# Designing a minibinder against an MIP18 family-like domain

The site on this bacterial MIP18 family-like domain-containing protein posed a mixed chemical problem. Built largely from loops, it set acidic and hydroxyl groups among leucines, prolines and aromatic rings, so a binder had to cover greasy surface without stranding polar atoms.

All structures and binding outcomes here were computed predictions, not measurements.

Target sequence: METCLREEHCLEVLKTCYDPELPVNIVDLGLIYACRLTKRPEGGHEVLVQMTLTAPGCPMSDQLKREVEEKLMDLSGVHRARVELVFDPPWDTSRMTEAARLQLGLM

Starting minibinder, 83 residues: SPYSPAGIIARRLRRVMENKPISVEAVERVARAVVREGLDEEFYEALEMFREAGYPPILILIRESALEKVRREVERERRGGGQ

Folding the sequences together gives this model.
């Protein structure tokens, strides 16, 4: 029986990944534009995450991308994880959750 | 001028935020010292210096919000803190 991998498991992993500058996880910052699971015929899943940054051109972007991919690969049932950096639409502060805004003193 | 009150505030804010991830509490401590000295306007001037230097807008917003939060706290303390 295939494992019950679901998008919410991926989101739980993504919440453990933090912005390199801000003390807020990348989900609460609103950096995740899409998270898609595709079940493979051979078994397991491919995970595609479309993610942005608070500022384009961040030198730490590749490191964050690799951290996310590696953590998603640790989930049971994930055969491949790929993060695609996207910048359209541009990120802005309205994408943050209220919890993130509170953590940063923006309320 | 890096030696103006605004320049001194900018230097303090830059130093506090060199440690990553940033500490909102540390920014608030600088803001509190500024408010207690009556240098609120110079704090806003320091924010403009960061904008002109091209700092990410989110980092400027965090600094500005810290000042505004601290200003409200100090005002509350002065108005009702002697109860």

Each variant was compared with the template, the best design up to that point.

## K20P+A31I+P56S

Predicted binding after K20P+A31I+P56S was weaker. Binder loop residue K20 had formed a salt bridge with target E21, which proline cannot do, while A31 and P56 had no steady contacts. Losing that charge may have mattered, but the variant could not be placed reliably.

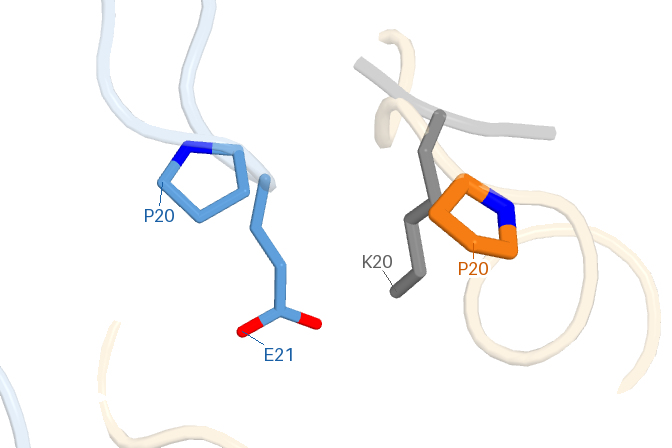
K20P overlaid on the earlier pose, with the old side chain gray, the new one orange, and target P20 and E21 blue. Dashes in these pictures mark polar contacts in a single prediction; the text goes by what most predictions agree on, which may be fewer bonds.

## P21Y+I22F+I62F

P21Y+I22F+I62F greatly weakened modelled binding. Binder P21 and I22 had rested against the target's E21–P23 loop, and I62, in helix 4, against target L104. Three new rings may have crowded the interface, though no dependable pose emerged.

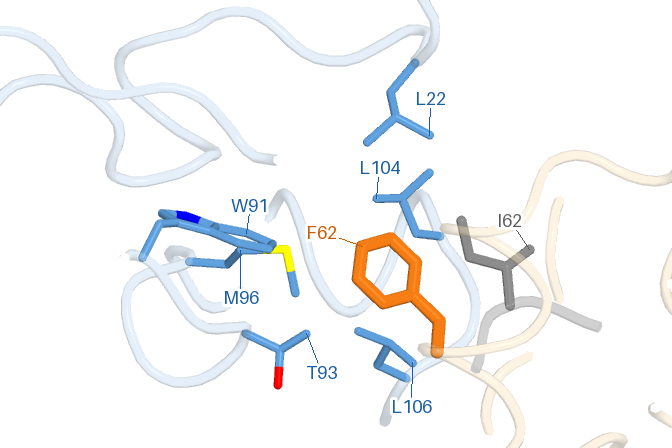
I62F beside target L22, W91, T93, M96, L104 and L106.

## S65L

The computed verdict on S65L was an impaired binder. In helix 4, S65 had only grazed target G105 and L106. Leucine left the pose uncertain, and such slight contacts did not explain the loss.

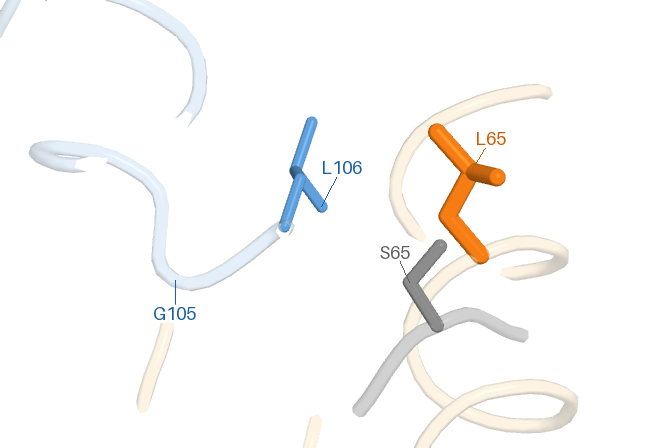
S65L beside target G105 and L106.

## I8V+L59A+R63L

With I8V+L59A+R63L in place, predicted binding rose, and this became the template. None of the three new helical residues touched the target steadily. Binder position 59 stopped brushing target E21 and L22, and binder I22 lost its packing against L22, so the contacts left the gain unexplained.

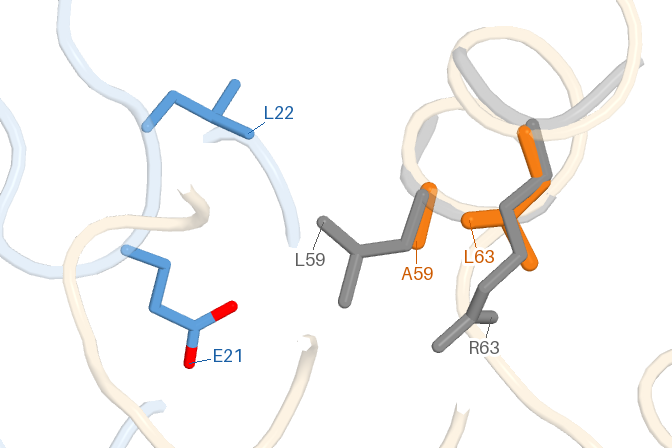
L59A and R63L with target E21 and L22.

## P2S+S65A

The P2S+S65A form was predicted to grip the target less tightly. Binder P2 had made no lasting contact, while alanine removed the S65 hydroxyl near target G105 and L106. Without a trustworthy pose, the cause remained open.

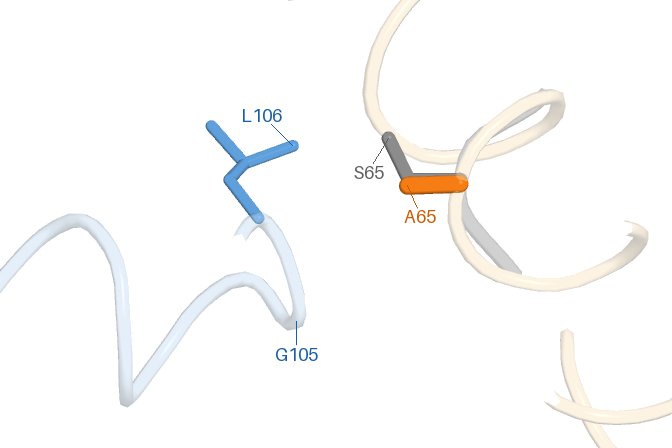
S65A beside target G105 and L106.

## P21L+S65M

Modelled binding after P21L+S65M was far weaker. Binder P21 had lain against target L22 and P23, and its ring may have stiffened the binder loop. However, methionine also added bulk at position 65, and the new contacts were unresolved.

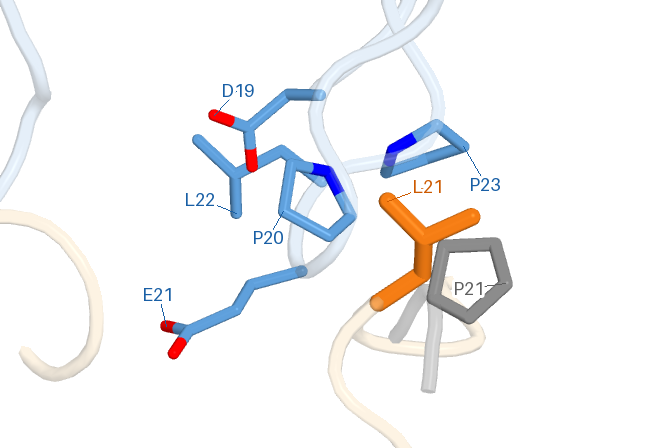
P21L overlaid on the earlier pose, with target D19 through P23.

## K20V+I58V+L61R

K20V+I58V+L61R sharply weakened predicted binding. The swaps removed the partner of target E21, shortened a side chain touching target L22 and W91, and put a charge where leucine had met target L106. Any of these could have hurt, and no reliable pose distinguished them.

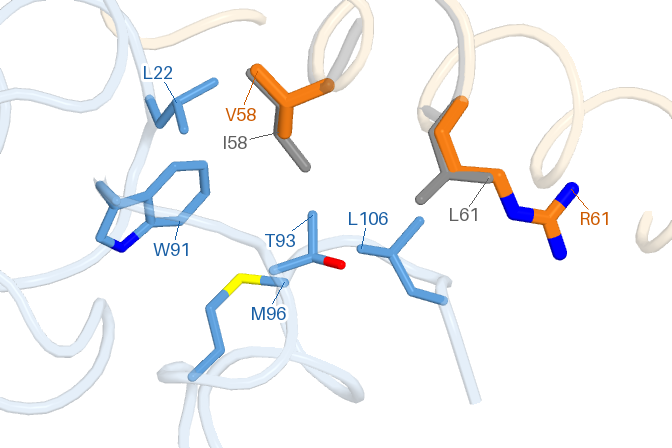
I58V and L61R overlaid on the earlier pose, with target L22, W91, T93, M96 and L106.

## I58L+S65L+K69E

For I58L+S65L+K69E, the prediction was a severely impaired binder. Leucine changed the branching at binder position 58, which had fitted against target L22 and W91, while binder K69 had no regular partner. The pose was uncertain, and S65L had already hurt alone, so blame could not be assigned.

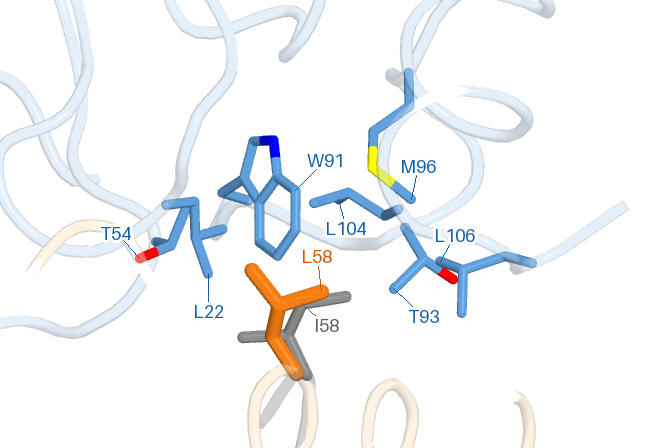
I58L overlaid on the earlier pose, with target L22, T54, W91, T93, M96, L104 and L106.

## I62W

With I62W in place, computed binding rose greatly, giving a new template. Isoleucine had reached only target L104, whereas tryptophan also covered L22 and P23. Its broad ring probably joined two hydrophobic patches.

The binder shifted as well. Its K20 gave up the E21 salt bridge to rest against target P20, its P21 moved from target P23 to Y18, and its I22 gained packing against target E21.

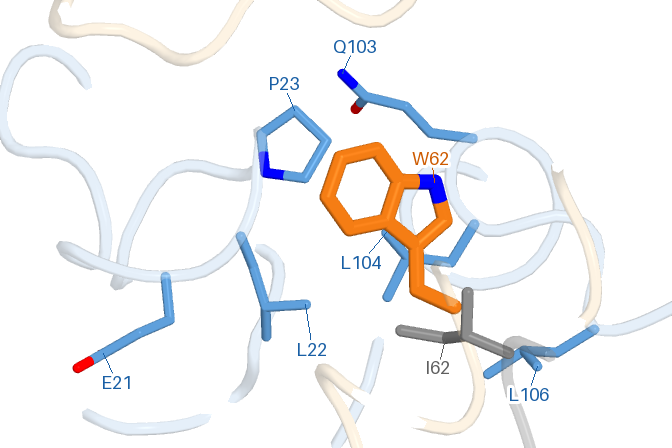
I62W beside target E21, L22, P23, Q103, L104 and L106.

## P56S+S65L

The P56S+S65L form was expected to grip more tightly and was carried forward. Binder loop residue P56 had leaned on target E21 and A55. Serine, with a hydroxyl and a backbone NH that proline lacks, hydrogen-bonded to target E21 and T54. Meanwhile, binder position 65 traded a hydrogen bond to the target L104 backbone for glancing contacts.

The serine's bonds plausibly drove the gain, though it was not tested alone. Both swaps had appeared in losing variants before the pose shifted, suggesting that context mattered.

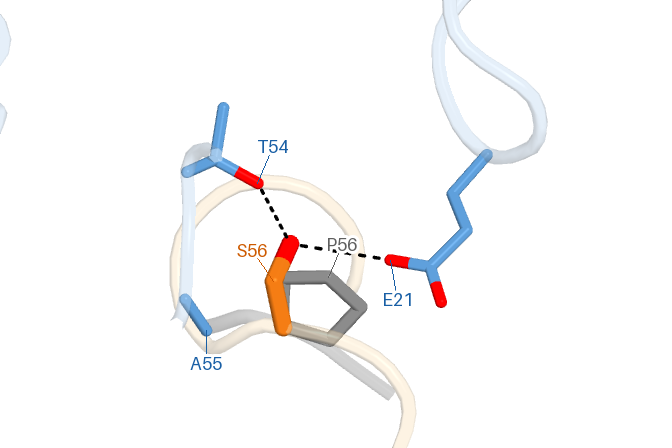
P56S beside target E21, T54 and A55.

## K20P+A59S+W62I

Predicted binding after K20P+A59S+W62I was much weaker. Binder K20 had touched target P20, and binder A59 target E21 and L22. Removing the tryptophan that spanned target L22, P23 and L104 was the likeliest cause, given its earlier effect alone, but no settled pose confirmed this.

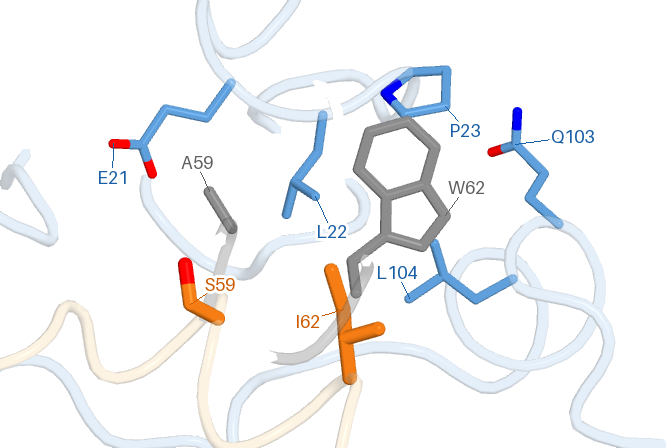
W62I and A59S with target E21, L22, P23, Q103 and L104.

## Y55E

Y55E drastically weakened computed binding. The binder's loop tyrosine had lain against target E21, whereas glutamate found no steady partner, perhaps because like charges repelled. The binder shifted, losing its contacts with target Y18 and P20. Its K20 regained the E21 salt bridge, which did not compensate.

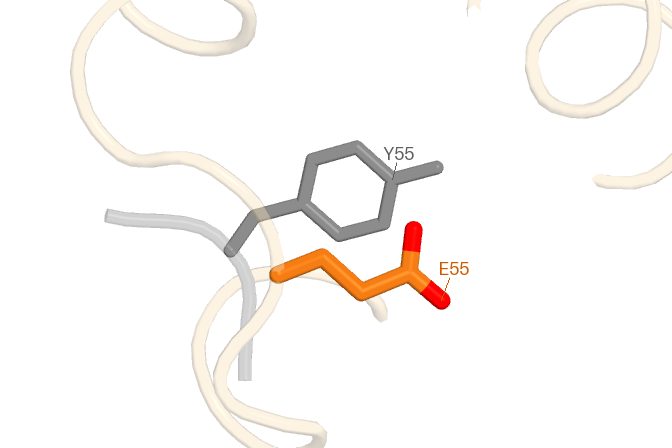
Y55E, with the old binder overlaid on the new pose and no target residue near enough to draw.

## L65Y

The modelled verdict on L65Y was a badly impaired binder. Leucine had skimmed target L104, G105 and L106, while tyrosine settled against G105. The ring may have been too bulky for this edge, although the contacts hardly explained so large a loss.

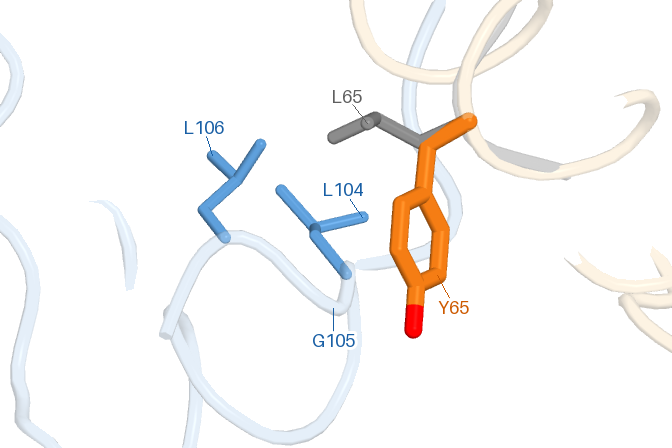
L65Y beside target L104, G105 and L106.

## Y3L+K20P+A31I

With Y3L+K20P+A31I in place, predicted binding rose, and the variant became the template. Binder positions 3 and 31 still made no steady contact, and the new proline met target P20 as lysine had, so the contacts did not explain the gain. Proline may have steadied the loop, and unlike in the starting design, it now cost no salt bridge.

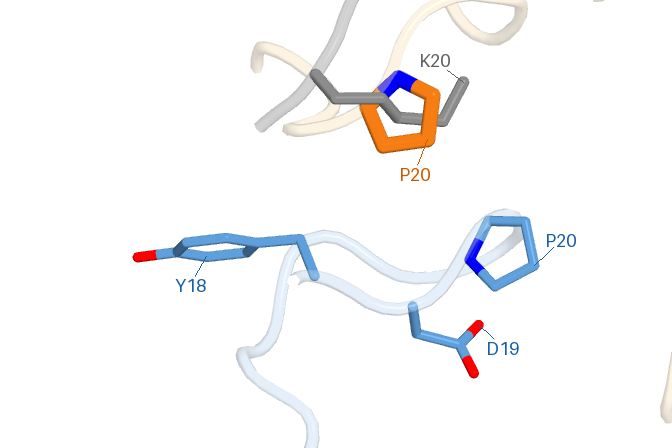
K20P beside target Y18, D19 and P20.

## Y55F+S56N+I58Y

The Y55F+S56N+I58Y form was modelled as gripping less tightly. Binder position 55 lost contact with target E21. Asparagine kept hydrogen bonds to target E21 and T54, but not the backbone bond. Binder Y58 reached target W91 and T93 while leaving L22 and T54, and binder A59 lost its packing. Together, the swaps apparently loosened the hold on target E21 and L22.

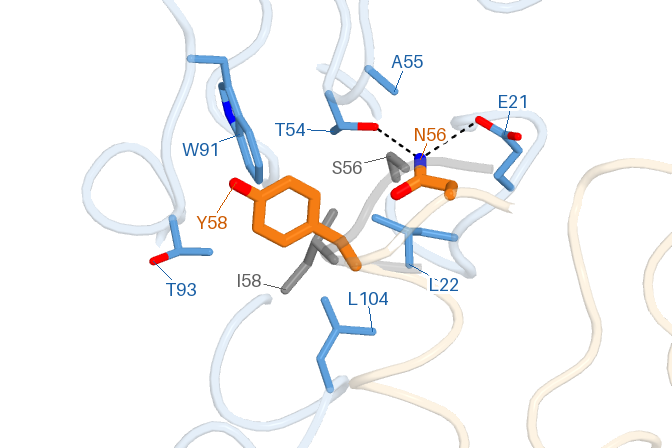
I58Y and S56N with target E21, L22, T54, A55, W91, T93 and L104.

## S56T+P57G+L61A

S56T+P57G+L61A greatly weakened predicted binding. Binder T56 retained only a hydrogen bond to target E21, G57 bonded through its backbone to target T54, and position 61 moved from target L106 to W91. The shifted binder gained contacts with target L31 and L104, but its residues 20–22 lost packing against target Y18, P20 and L22, seemingly a poor trade.

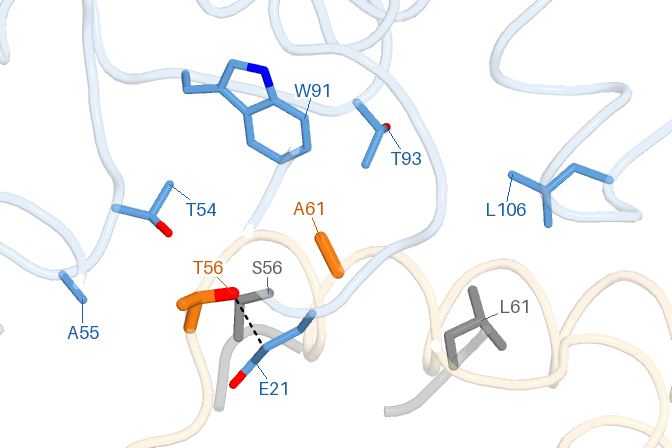
S56T and L61A with target E21, T54, A55, W91, T93 and L106.

## The resulting design

The best design carried Y3L+I8V+K20P+A31I+P56S+L59A+I62W+R63L+S65L. It was predicted to bind far better than the start, with a confidently modelled interface.

Final sequence: SPLSPAGVIARRLRRVMENPPISVEAVERVIRAVVREGLDEEFYEALEMFREAGYSPIAILWLELALEKVRREVERERRGGGQ

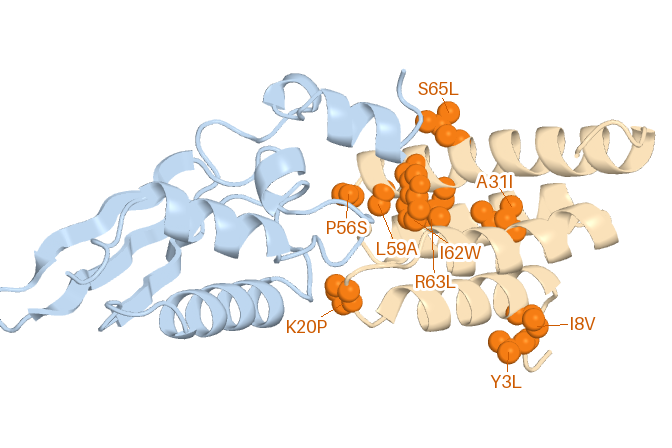
The final complex, with the target pale blue, the binder pale orange, and side chains that differ from the start as orange spheres.

## What this target wants

The predictions favored hydrophobic cover around the target's E21–P23 loop, with neutral hydrogen-bond partners for E21. The clearest evidence was for tryptophan at binder position 62, spanning target L22, P23 and L104. Beside it, aliphatic binder residues I58, A59 and L61 covered target L22, W91 and L106, while binder P20, P21, I22 and V24 lined the target's Y18–P23 stretch. Binder Y55 lay against target E21, and a small serine at 56 bonded to target E21 and T54. Most of these preferences were inferred from combined swaps.

The predictions disfavored glutamate at binder position 55 and tyrosine at 65, each tested alone. Less certainly, they argued against enlarging positions 21 or 56, reshaping I58, or making position 61 charged or small. A salt bridge to target E21 appeared dispensable once the tryptophan was in place.